The binder covers a patch of 4-hydroxy-4-methyl-2-oxoglutarate aldolase, from a Pseudomonadales bacterium, made mostly of loops. On one side, an exposed phenylalanine sits between two arginines. On the other runs a loop of small polar residues, glycines and aspartates. The binder is a 64-residue helical minibinder. All structures and binding effects here come from computation rather than measurement, and may be mistaken.

Target sequence: MTVYATADLCDQFGEAVQVCRSPLRNFGVNRPFEGPIATIRCFRDNGLIRETLRTAGEGRILVVDAGGVLDCALVGGDLGGNATSHGWAGIIVNGAVRDLAELAQLPIGVRALGAWPGRATRDGSGDQEITVTFGEVTFAPGHWLCADQDGLVVMKTRP

Starting binder: GISEEELEELMKQLRKLAWKYVMKRKGKDPYKEYEELYNKIERLAKEGKIEELRKILEELKAAQ

At the start, the binder's first helix meets the target's aspartate-bearing loop: R15 forms a salt bridge with target D123, and W19 lies over target S125 and G126. Binder D29 pairs with target R41. On the second helix, Y31 hydrogen-bonds to target R41 and D127, while Y34, E35 and Y38 gather around target F43. Each step makes one or more swaps in the incumbent, the best binder so far, and is judged against it.

Step 1, R15A, brings a predicted gain. The arginine's salt bridge to target D123 and contact with T121 go, and alanine simply rests against D123. The pose shifts: binder K12 reaches target D123, and binder W19 meets target R41 as Y31 leaves it. The benefit may come from this reseating rather than from alanine itself. R15A is carried forward.

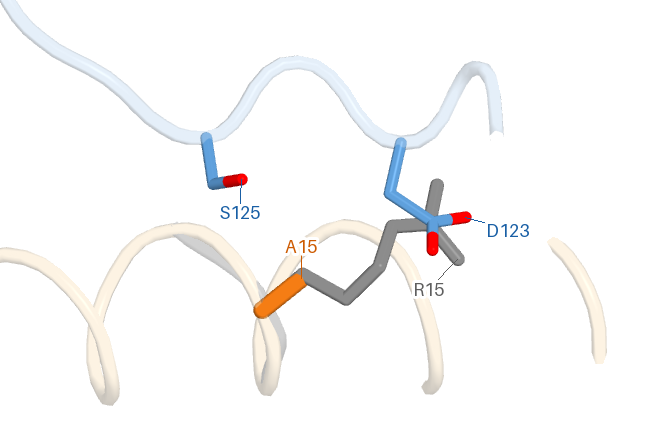
R15A near target D123 and S125, with the old binder laid onto the new pose; the old side chain is gray, the new one orange and target residues blue. These views use one predicted model apiece and draw its polar contacts as dashes; the description keeps to bonds found in a majority of the models.

Step 2 is W19Y, and the predicted effect is strongly negative. In the incumbent, the tryptophan spans target R41 to F43 and S125 to D127, hydrogen-bonding to D127. With tyrosine, no reliable pose emerges. This arrangement may depend on the larger ring to bridge the two stretches.

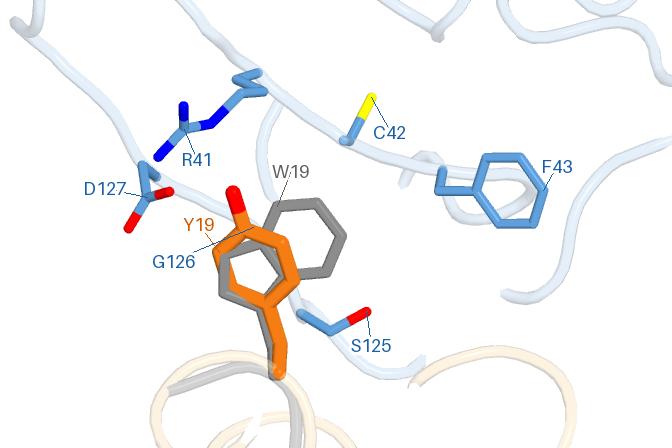
W19Y laid onto the earlier pose, with target R41 to F43 and S125 to D127.

Step 3 combines A15R, Y31A and E36K, for a large predicted loss. Binder R15 recovers its salt bridge with target D123, but position 31 gives up target F43 and G67, and binder W19 also slips off F43. Position 36 has no lasting contact either way. Poorer cover of the phenylalanine could be the cost, though no swap is isolated.

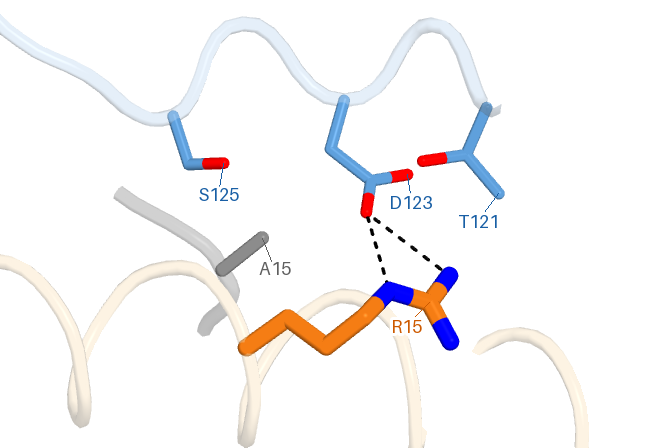
A15R with target T121, D123 and S125.

In step 4, M11K, W19Y and E35Q together give a predicted loss. Binder Y19 hydrogen-bonds to target R41 and D127 but lacks the tryptophan's contact with F43. Binder Q35, being neutral, loses the salt bridge to target R44, and K11 drops the methionine's faint contact with target D123. Any of these may contribute.

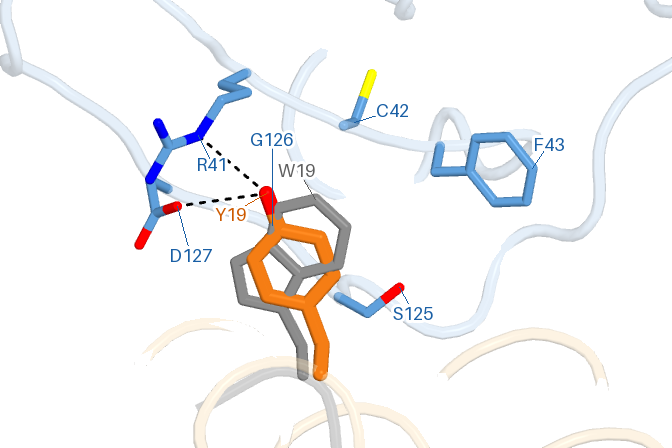
W19Y with target R41 to F43 and S125 to D127.

Step 5 tests Y31A alone, with a negative predicted effect. The tyrosine lies against target F43 and G67, whereas alanine reaches only F43. In this incumbent, the ring seems to supply useful packing.

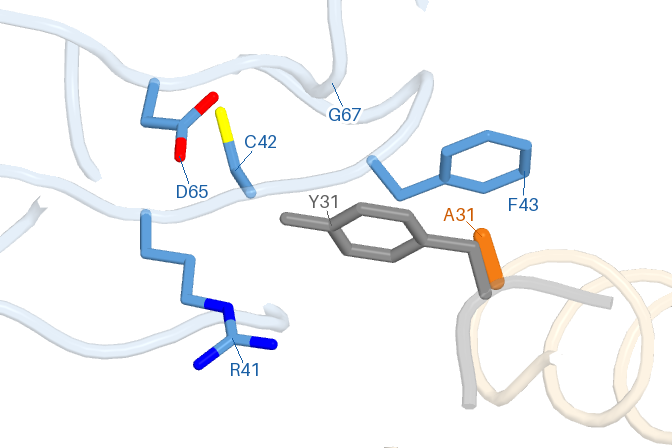
Y31A with target R41, C42, F43, D65 and G67.

Step 6, K12S, produces a large predicted loss. The lysine on the first helix rests against target D123, and the serine variant has no dependable pose. With alanine at binder position 15, the lysine's reach and positive charge may be especially needed near that aspartate.

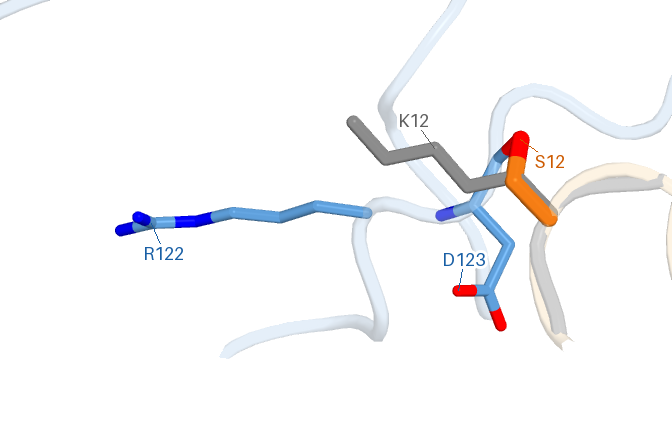
K12S laid onto the earlier pose, with target R122 and D123.

With G27S in step 7, the prediction is essentially unchanged. Neither residue holds a contact from this position in the binder's connecting loop, although binder Y31 loses touch with target G67. The incumbent keeps its glycine.

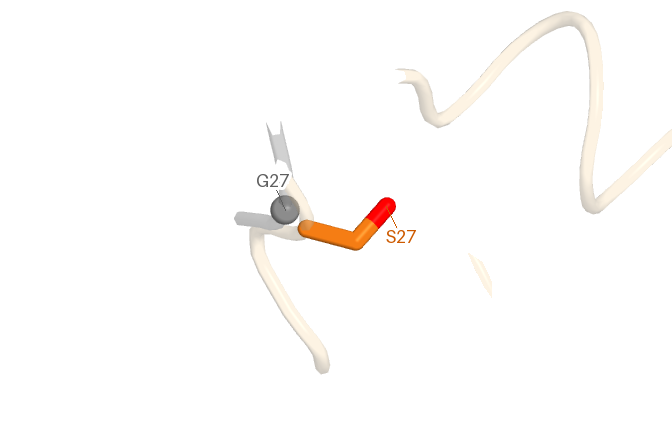
G27S, with no target residue near enough to draw.

Step 8 joins A15R, W19Y and Y31A, and the predicted effect is positive. Binder R15 again touches target T121 and forms a salt bridge with D123. Binder Y19 keeps the hydrogen bond to target D127 and contacts with F43, S125 and G126, while binder A31 touches target F43 and G67. Binder M23 now meets target R41, and binder Y34 moves from target S125 to F43.

W19Y and Y31A are each a predicted loss alone, so their value depends on their surroundings. Perhaps shrinking both rings lets the helices settle around target F43, with the restored arginine holding the other side. All three swaps enter the incumbent.

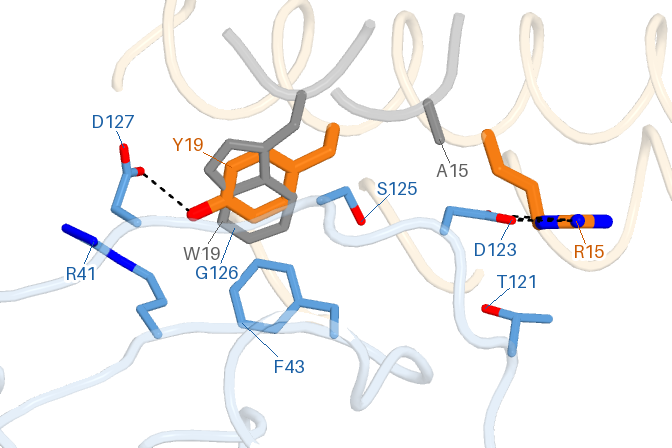
W19Y and A15R with target R41, F43, T121, D123 and S125 to D127.

Step 9, with K12R, P30T and E35Q, comes out as a large predicted loss. Binder R12 adds a salt bridge to target D123, but Q35 loses the one to target R44, and T30 only grazes target F43, where proline made a firm contact. The new charge pair apparently does not make up for what the second helix gives away.

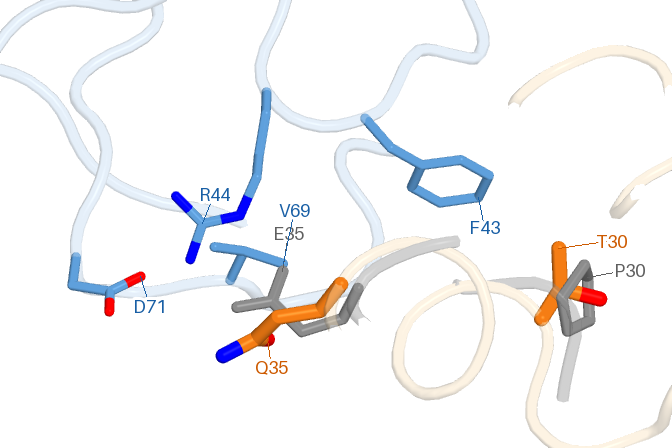
E35Q and P30T with target F43, R44, V69 and D71.

Step 10 is P30V, and its predicted effect is about neutral. Valine sits against target F43 as proline does, while binder Y19 loses contact with target S125. Either compact nonpolar side chain seems to serve at the start of the second helix. Proline stays.

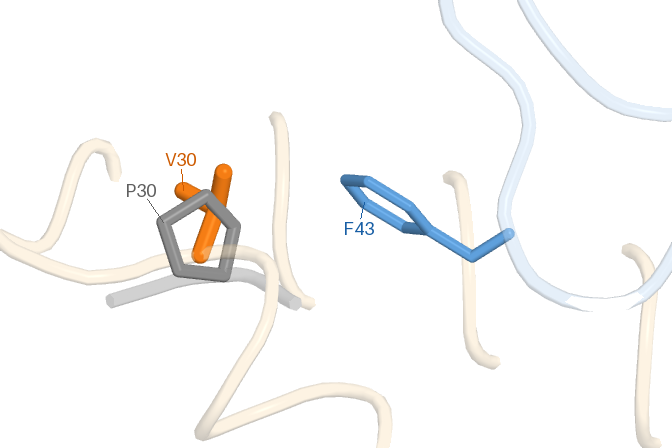
P30V beside target F43.

For step 11, Y19E, A31G and E35D, the predicted effect is strongly negative, and no reliable pose forms. Binder E19 puts a negative charge where tyrosine bonded to the acidic target D127. Binder G31 removes the methyl group that touched target F43, and D35 shortens the reach toward target R44. Each is a plausible cause.

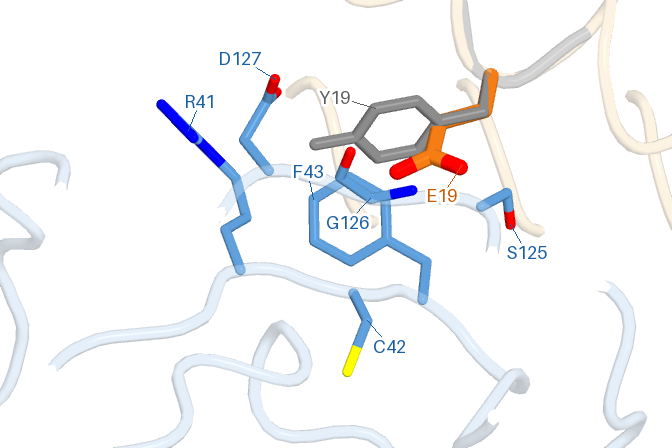
Y19E laid onto the earlier pose, with target R41 to F43 and S125 to D127.

Step 12 makes Y19H, M23W and E35I, at a large predicted loss. The variant has no trustworthy pose to read. Histidine is shorter than the tyrosine that reached target D127, tryptophan may crowd the methionine's place by target R41 and F43, and isoleucine cannot pair with target R44.

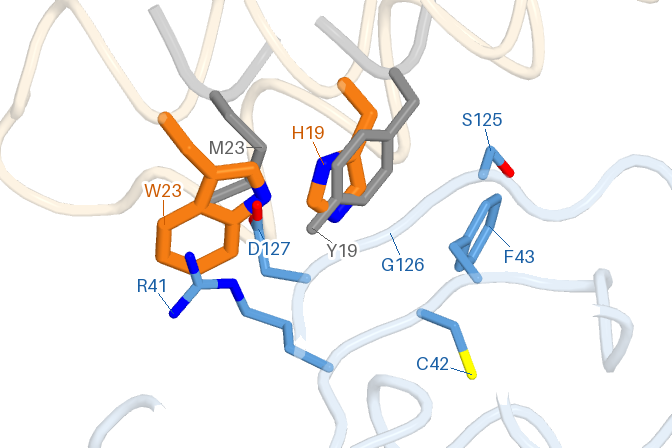
Y19H and M23W with target R41 to F43 and S125 to D127.

In step 13, K12S, K24G and E42N yield a predicted gain. Binder S12 hydrogen-bonds to target D123, where lysine only rested against it, and binder R15 adds packing on the same aspartate. Binder positions 24 and 42 stay out of steady contact. Unlike in step 6, R15 is present to supply the charge, which may let a short hydrogen-bond donor work here. The credit cannot be divided, and all three swaps are kept.

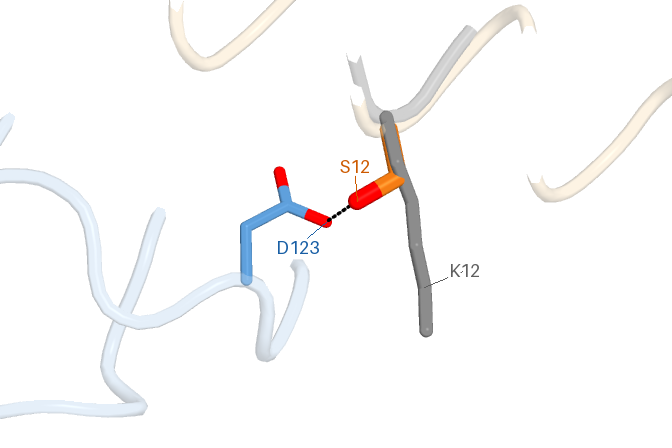
K12S beside target D123.

Step 14 applies M23F, A31L and Y38N, and a large predicted loss follows. Binder F23 keeps the contacts with target R41 and F43, and L31 extends to target G67. However, binder N38 scarcely reaches target R44, which tyrosine lay against, and binder P30 leaves target F43. Added bulk near the phenylalanine, the missing ring, or both may be responsible.

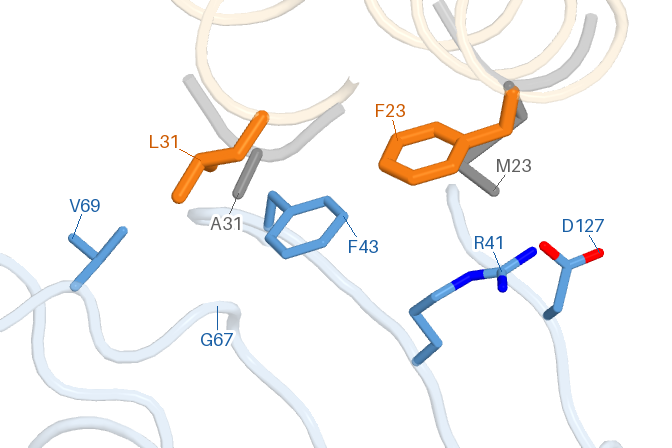
A31L and M23F with target R41, F43, G67, V69 and D127.

Step 15 groups S12K, G27S and A31M; the predicted effect is strongly negative. Binder K12 gives up serine's hydrogen bond to target D123, and S27 remains away from the target. Binder M31 reaches target R41 as well as F43, while binder M23 loses R41 and binder Y19 loses F43. The longer side chain may be displacing its neighbours, though it is not tested alone.

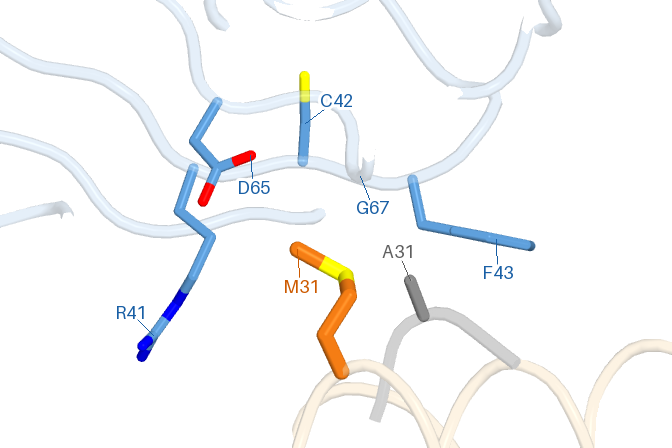
A31M with target R41, C42, F43, D65 and G67.

Step 16, K16A with Y34F and Y38F, gives a large predicted loss and no dependable pose. In the incumbent, binder K16 lies against target D123, Y34 against target F43 and Y38 against target R44. The swaps remove a positive charge near the aspartate and both tyrosine hydroxyls. Neither hydroxyl has an evident hydrogen bond to the target, so the contacts explain this only partly.

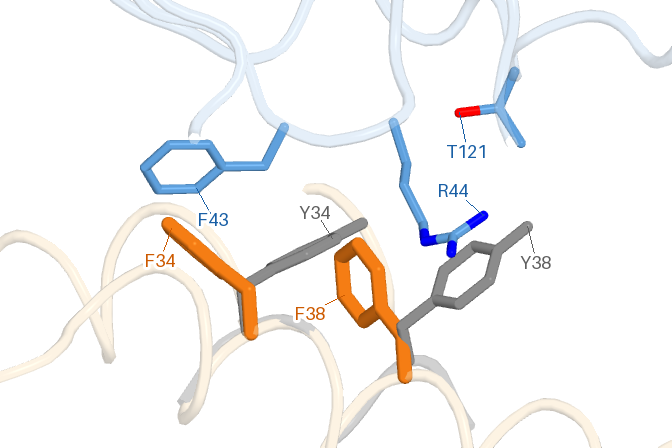
Y34F and Y38F laid onto the earlier pose, with target F43, R44 and T121.

Step 17 is E35R, a large predicted loss. The glutamate forms a salt bridge with target R44, despite lying near the acidic target D71. With arginine, no reliable pose remains, probably because attraction to R44 becomes repulsion.

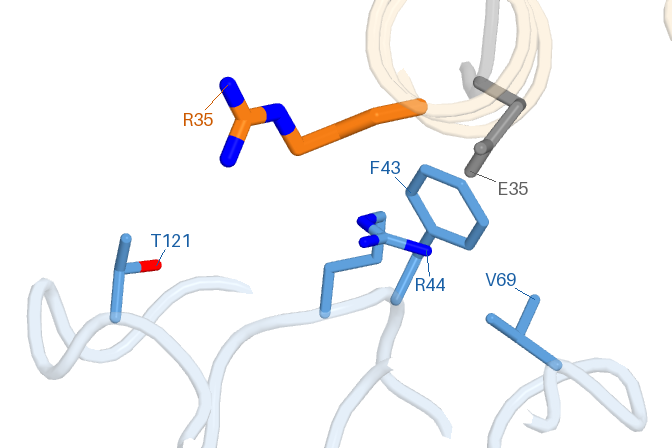
E35R with target F43, R44, V69 and T121.

The best design overall is the incumbent from step 13, a large predicted gain over the start, with a confidently modelled interface. It carries K12S, W19Y, K24G, Y31A and E42N.

Final binder: GISEEELEELMSQLRKLAYKYVMGRKGKDPAKEYEELYNKINRLAKEGKIEELRKILEELKAAQ

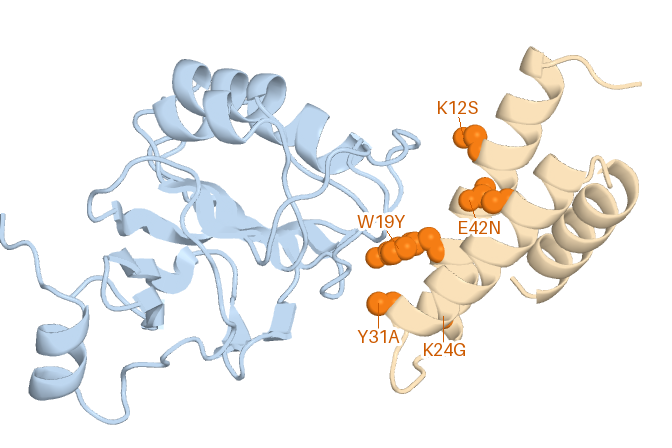
The whole final complex, with the target pale blue, the binder pale orange and the side chains that differ from the start as orange spheres.

The predictions favor a binder that surrounds target F43 with aromatic and nonpolar side chains: tyrosines at binder positions 19 and 34, methionine at 23, proline or valine at 30, and alanine at 31. Binder Y19 also ties this cluster to the neighbouring loop through its hydrogen bond to target D127. The preferences at 19 and 31 appear together, alongside binder R15, and may not transfer separately.

On the flanks, the predictions favor complementary charge and hydrogen bonding. Target D123 takes binder R15 and K16, with a short donor such as serine at 12. Target R44 takes glutamate at binder position 35, with Y38 lying alongside.

The clearest thing to avoid in this arrangement is a positive charge at binder position 35, and every variant that replaces that glutamate is a predicted loss. Extra bulk at binder positions 23 and 31 of the final design, and an acidic or shorter side chain at 19, also look unfavorable, though that evidence comes only from combined swaps.